Designing a nanobody against a plasmid stabilization protein

How can a binder cover nonpolar side chains while accommodating the charges that surround them? That is the problem posed by this site on a plasmid stabilization system protein from Acidicapsa dinghuensis, where helices and a strand mix leucine and tryptophan with acids and arginines.

Target sequence: MRIRWLRQALRTLDEEATYIAADDKTAARLVVGRILEAVERLSEQPGAGRPGRVPGTRELVVRNTRYILPYRVRGDTIEILRVFHASRRPPKRW

Starting nanobody: DVQLVESGGGLVQAGGSLRVSCAASGRTFDTYSMGWFRQAPGKEREFVAAIYLRWEVPYYADSVKGRFTISRDSAKNTVYLQMNSLKPEDTAVYYCAALNGPSLRSVPEDDEDFYWGQGTQVTVSS

Co-folded model of the target and the binder:
Amino acid sequence: MRIRWLRQALRTLDEEATYIAADDKTAARLVVGRILEAVERLSEQPGAGRPGRVPGTRELVVRNTRYILPYRVRGDTIEILRVFHASRRPPKRW
Amino acid sequence: DVQLVESGGGLVQAGGSLRVSCAASGRTFDTYSMGWFRQAPGKEREFVAAIYLRWEVPYYADSVKGRFTISRDSAKNTVYLQMNSLKPEDTAVYYCAALNGPSLRSVPEDDEDFYWGQGTQVTVSS
Repeated sequence: MRIRWLRQALRTLDEEATYIAADDKTAARLVVGRILEAVERLSEQPGAGRPGRVPGTRELVVRNTRYILPYRVRGDTIEILRVFHASRRPPKRW
Repeated sequence: DVQLVESGGGLVQAGGSLRVSCAASGRTFDTYSMGWFRQAPGKEREFVAAIYLRWEVPYYADSVKGRFTISRDSAKNTVYLQMNSLKPEDTAVYYCAALNGPSLRSVPEDDEDFYWGQGTQVTVSS
């Protein structure tokens, strides 16, 4: 399946990685790599996430990180909505 | 718009090494991924390697992992593919590609933000 990163997803990926990099640039690169690998697995298995807390969405837990990827399937495309830290409260809408 | 120019292709013996380069010009951002696809005669184009520029995160097709290394020159807008332990099956036209975003491998090649170079021939003789 095709991957589309929404603009907000790209922004939150960068914001989270920048936050980590302030203390440990190597850790930031590792986390980004794990997030990208998880997205590639979604392209092969779009149902791998769980039903999302926001209606109409799903959530993929990124292994060995504290991040969740809310996403949705639109036709043949998987839309990545955010890179979201699991310790934060989810919004009512993405 | 982004323009991509590959260089460094050529003829090399099996087991040898070759380095190809891709220079980008125009409107590029560090949120781009850059990388290579390759196409052998009579086969479909296939992903080889890419690097997400902002965080310098590389990723590879299984067929080249451990043999090929993608890197960037931080002083130039240029990406390199070091190809070692070359095999005759690596013979192909190597196309540089660029996309704004981290998922060059899984985005459709016809996406309007997807850019291609003209290709450079790599030939590996036995």

Numbering is sequential along each chain, without an antibody scheme. Each candidate mutates the parent, the best nanobody so far, and replaces it only by improving on it. All structures and outcomes are computed predictions, unconfirmed by experiment.

Problem: What does E56D do in the binder's CDR2 loop?

Solution: It is predicted to be neutral. The shorter acid trades a backbone hydrogen bond to target R29 for a salt bridge with the same residue, apparently an even exchange.

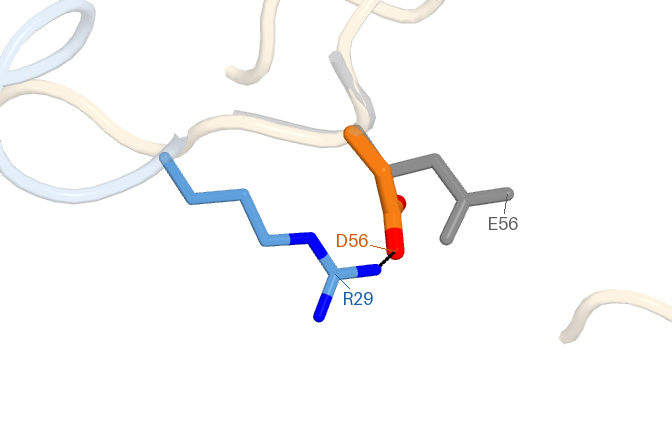
E56D beside target R29, with the old side chain gray, the new one orange and target residues blue. Only one of the repeated predictions is pictured each time, with dashes for its possible hydrogen bonds; the discussion ignores those that don't recur across predictions.

Problem: How does P102F fare in CDR3?

Solution: The modelled interface deteriorates sharply. Phenylalanine keeps proline's packing against target W5, L10 and L36 and adds L13, so contacts do not explain the loss. Perhaps proline's rigid ring shapes the loop.

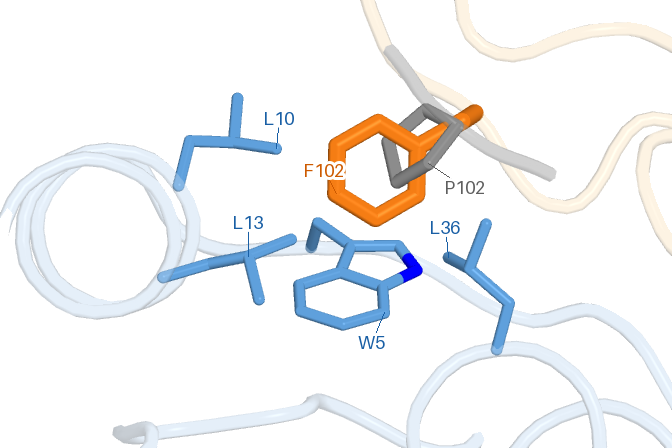
P102F with target W5, L10, L13 and L36.

Problem: What follows from Y52R in CDR2?

Solution: It is predicted to be strongly deleterious. Tyrosine rests against target V32 and L36, whereas the arginine candidate cannot be placed reliably. A charge probably suits this nonpolar patch poorly.

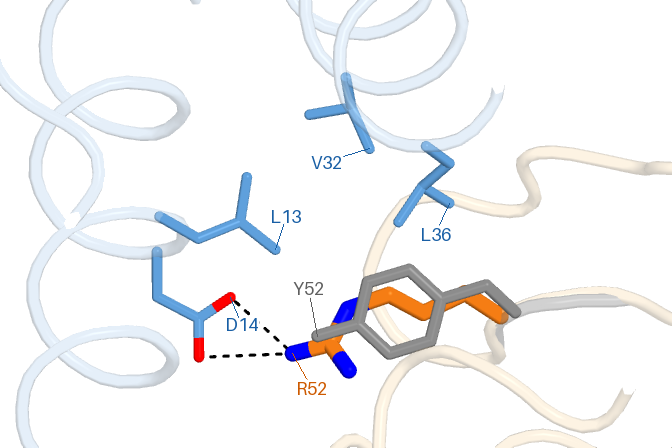
Y52R with target L13, D14, V32 and L36.

Problem: What about P108A in CDR3?

Solution: The modelled interface holds steady. Alanine lies against target R2 as proline does, suggesting that this contact needs no ring.

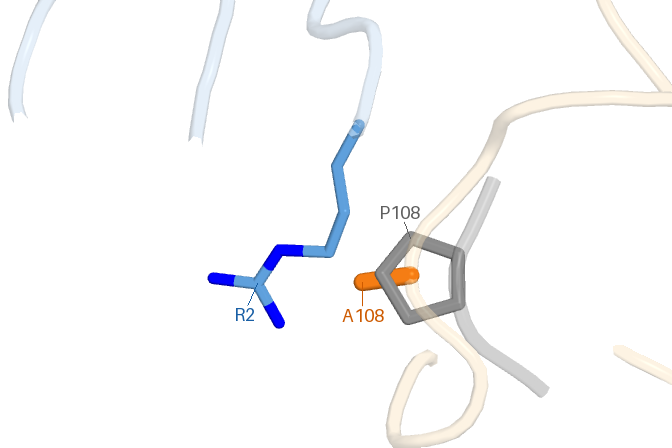
P108A beside target R2.

Problem: What happens with S106W in CDR3?

Solution: The modelled interface deteriorates. Tryptophan spreads across target I3, R4, W5 and L10 but gives up serine's backbone pairing with I3 and hydrogen bond to target E40. Extra packing seemingly cannot repay those bonds.

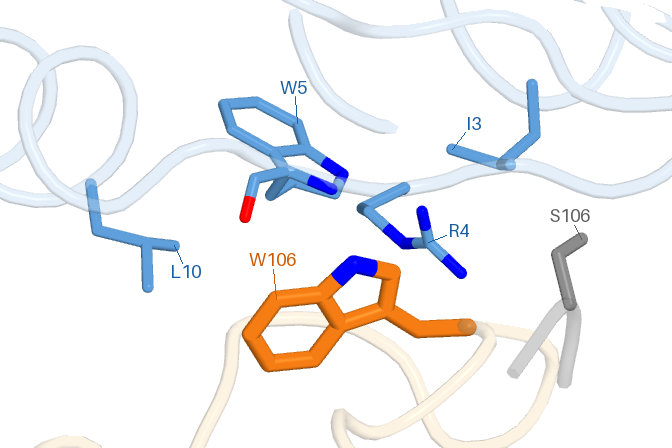
S106W with target I3, R4, W5 and L10, the parent overlaid on the new pose.

Problem: How does CDR2 respond to Y52K/R54K?

Solution: The pair is predicted to be strongly deleterious. In the parent, Y52 covers target V32 and L36, and R54 forms a salt bridge with target D14. With both lysines, no trustworthy pose emerges, and neither mutation can be blamed alone.

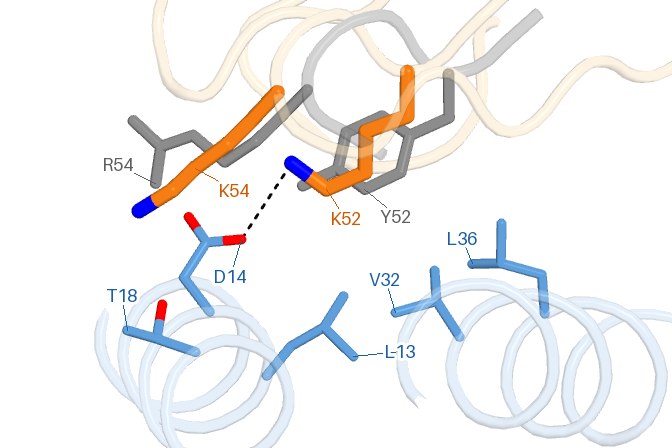
Y52K/R54K with target L13, D14, T18, V32 and L36.

Problem: What does E56D/V107T do across CDR2 and CDR3?

Solution: The predicted effect is neutral. T107 pairs backbones with target I3, which valine only grazes, but binder positions 55 and 56 lose their backbone hydrogen bonds to target R29. Gain and loss may cancel.

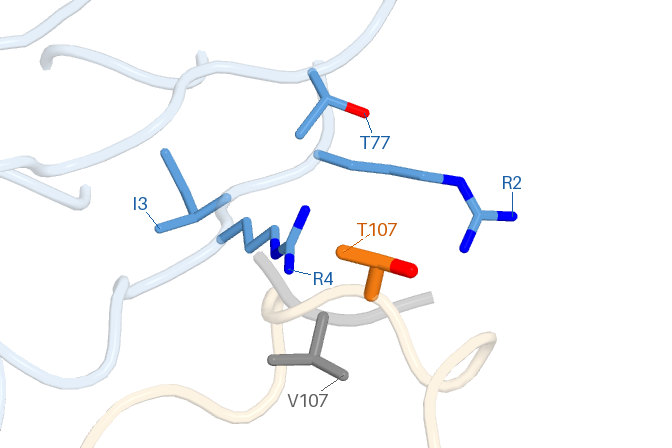
V107T with target R2, I3, R4 and T77, the parent overlaid on the new pose.

Problem: And Y32H/P108S, in CDR1 and CDR3?

Solution: The modelled interface improves, and this candidate becomes the parent. The contacts offer no explanation: binder position 32 has no stable partner before or after, serine meets target R2 as proline does, and E56 loses its backbone hydrogen bond to target R29.

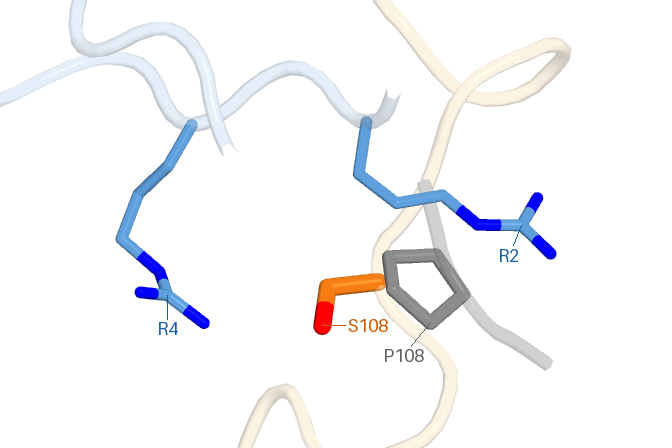
P108S with target R2 and R4.

Problem: What comes of L104K in CDR3?

Solution: It is predicted to be deleterious. Leucine has no lasting contact, while lysine forms a salt bridge with target E40. The pose shifts, binder R105 and S106 let go of E40, and S106 loses its backbone pairing with target I3. The bridge may displace more than it supplies.

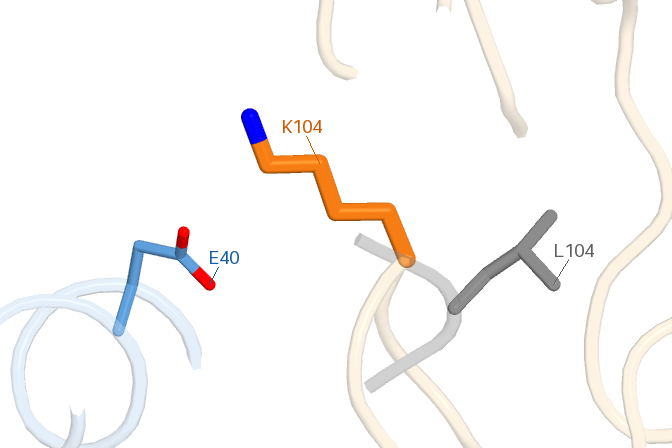
L104K beside target E40.

Problem: How does G101N/R105L affect the same loop?

Solution: The modelled interface deteriorates markedly. Position 101 goes from brushing target L10 to brushing W5, and leucine sits against target E40 as arginine does. Losing a positive charge beside an acid may matter, but this pair cannot isolate it.

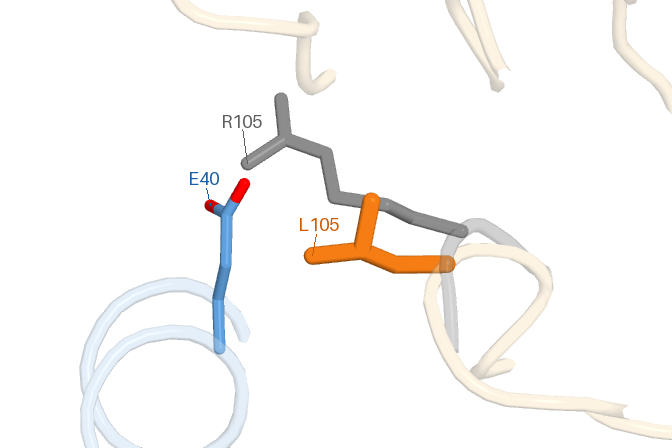
R105L beside target E40.

Problem: What results from E56D/F114A, in CDR2 and CDR3?

Solution: The pair is predicted to be beneficial and is carried forward. Where E56 hardly reaches target R29, D56 makes a backbone hydrogen bond and a salt bridge. Position 114 has no steady contact either way, yet CDR3 changes partners: D111 gains a salt bridge with target R2, while S106 loses its bond to target E40. Since E56D alone is neutral in an earlier parent, credit stays with the pair.

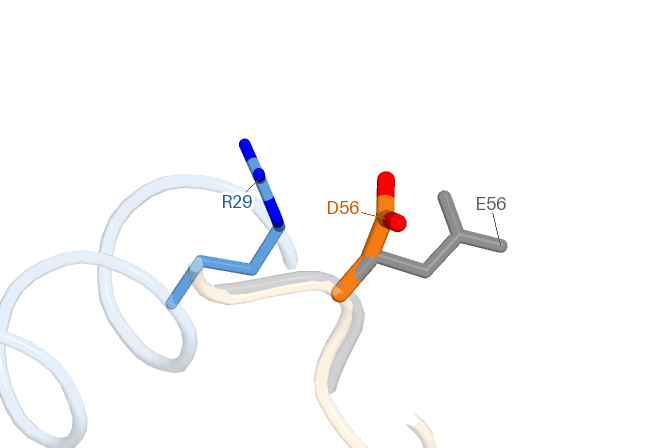
E56D beside target R29.

Problem: What does R105L do by itself?

Solution: It is predicted to be strongly deleterious. Packing against target E40 persists, which suggests that arginine contributes through its charge near this acidic stretch of helix.

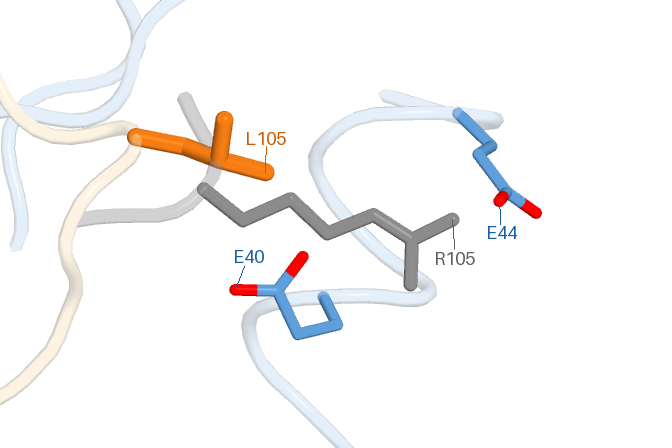
R105L with target E40 and E44.

Problem: How does S103V play out in CDR3?

Solution: The modelled interface deteriorates steeply. Serine touches target I3 and hydrogen-bonds to W5, whereas valine only packs against target W5 and L36. Salt bridges to target R29 and R2 also disappear. The small hydroxyl may help seat the loop.

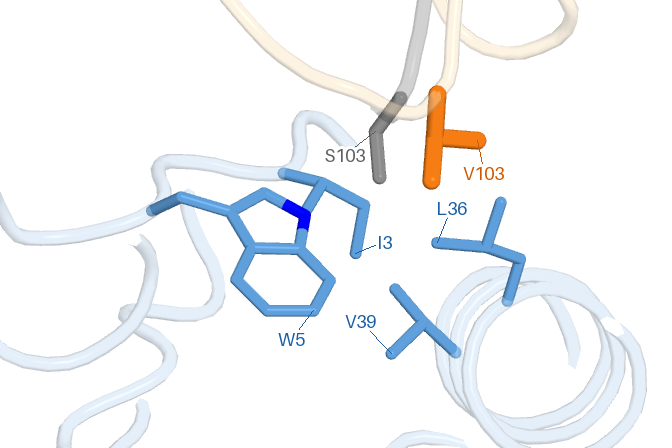
S103V with target I3, W5, L36 and V39.

Problem: Where does Y52T/D56E in CDR2 lead?

Solution: The modelled interface fares about the same, so the parent stays. Threonine gives up tyrosine's packing against target L13, V32 and L36, merely skimming the last, and E56 loses the salt bridge to target R29. New contacts may compensate, including binder H32 against target L10 and a hydrogen bond from R54 to target T18.

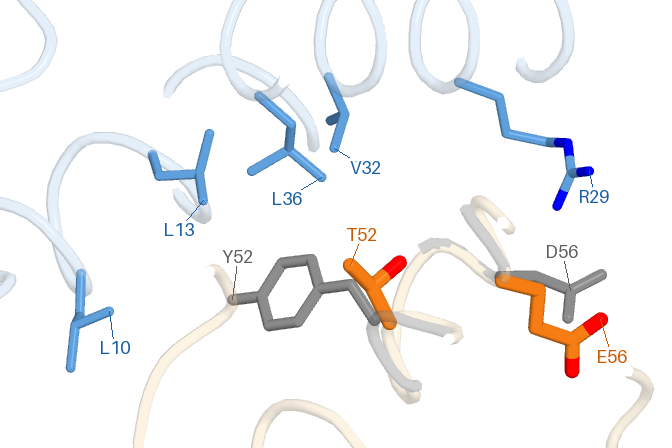
Y52T/D56E with target L10, L13, R29, V32 and L36.

Problem: What is the effect of W55K in CDR2?

Solution: The prediction is strongly deleterious. Tryptophan covers target A17, T18, A21, A28 and V32 and hydrogen-bonds to D14. Lysine retains only A17 and the backbone bond to target R29. A slender, charged chain probably cannot replace a broad ring over these small residues.

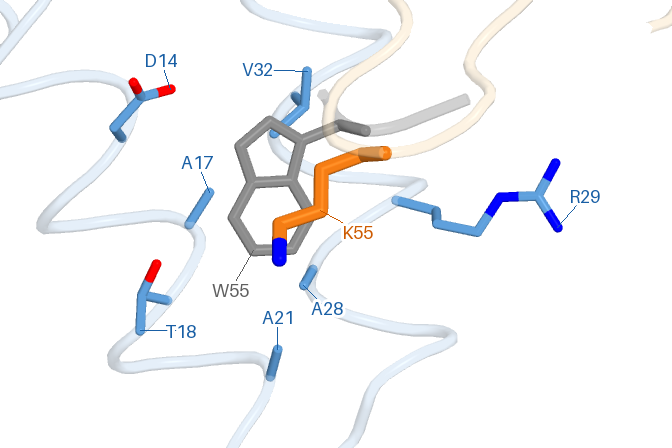
W55K with target D14, A17, T18, A21, A28, R29 and V32.

Problem: What does L104K do in the current parent?

Solution: The modelled interface improves, giving a new parent. Leucine again has no stable partner, but lysine now makes a backbone hydrogen bond to target R7. The pose shifts, bringing binder H32 against target W5 and L10, while W55 leaves target V32 and D56 loses its salt bridge. The two parents given L104K differ only by E56D/F114A, so that background apparently decides its effect.

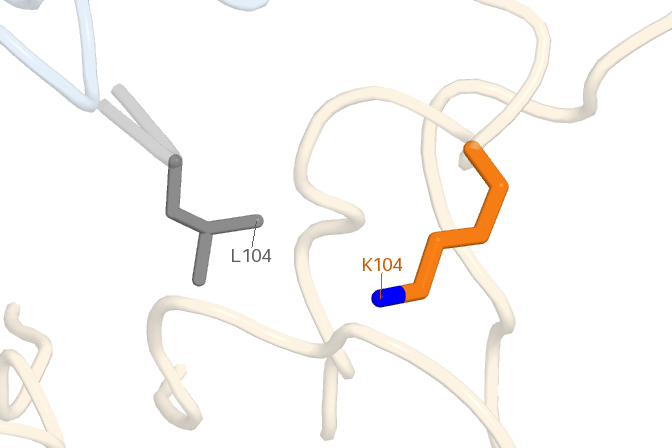
L104K with the parent overlaid on the new pose and no target residue near enough to draw.

Problem: How does H32M/P58L fare, in CDR1 and CDR2?

Solution: The modelled interface deteriorates greatly. Methionine loses histidine's packing against target W5 and L10, and leucine loses proline's faint touch on target R29. The pose moves, taking framework F47 off target E40. Histidine's ring may steady the parent's pose, though either mutation could be responsible.

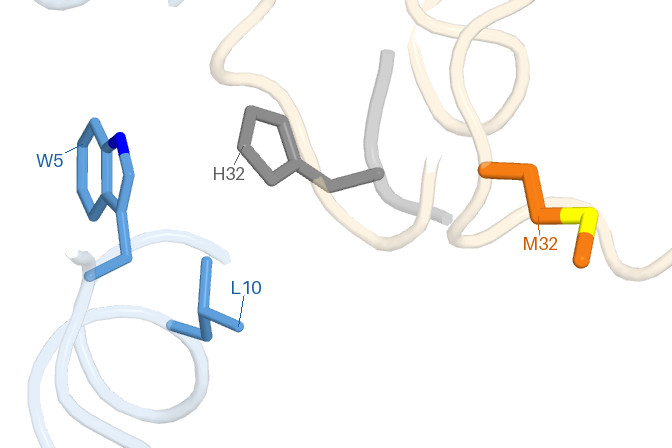
H32M with target W5 and L10.

The best design carries Y32H/E56D/L104K/P108S/F114A, and its confidently modelled interface improves greatly on the start.

Final nanobody: DVQLVESGGGLVQAGGSLRVSCAASGRTFDTHSMGWFRQAPGKEREFVAAIYLRWDVPYYADSVKGRFTISRDSAKNTVYLQMNSLKPEDTAVYYCAALNGPSKRSVSEDDEDAYWGQGTQVTVSS

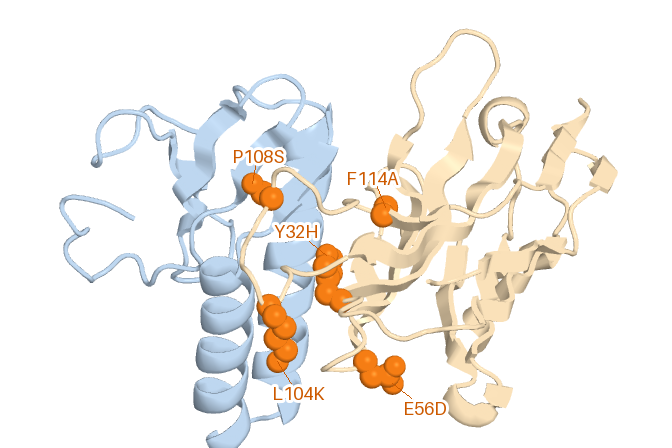
The final complex, with the target pale blue, the binder pale orange and mutated side chains as orange spheres.

What, then, does this target want? The predictions favor a CDR2 that covers the helices, with broad, aromatic W55 over target A17, T18 and A21, positive R54 against target D14, an acid at 56 beside target R29, and an uncharged residue at 52 near target L13, V32 and L36. Around that core, the final model pairs binder D62, K65 and D113 with opposite charges on target R41, E37 and the R2 and R4 pair, respectively. Binder H32 rests on target W5 and L10, while K104 is favored only in the background containing D56 and A114.

In CDR3, the predictions favor rigid P102, small polar serines at 103 and 106, and positive R105, although these preferences come from earlier poses and the last three make no clear contact in the final one. They disfavor positive charge at 52 or 55, and nonpolar replacements that sacrifice a hydrogen bond or a well-placed charge.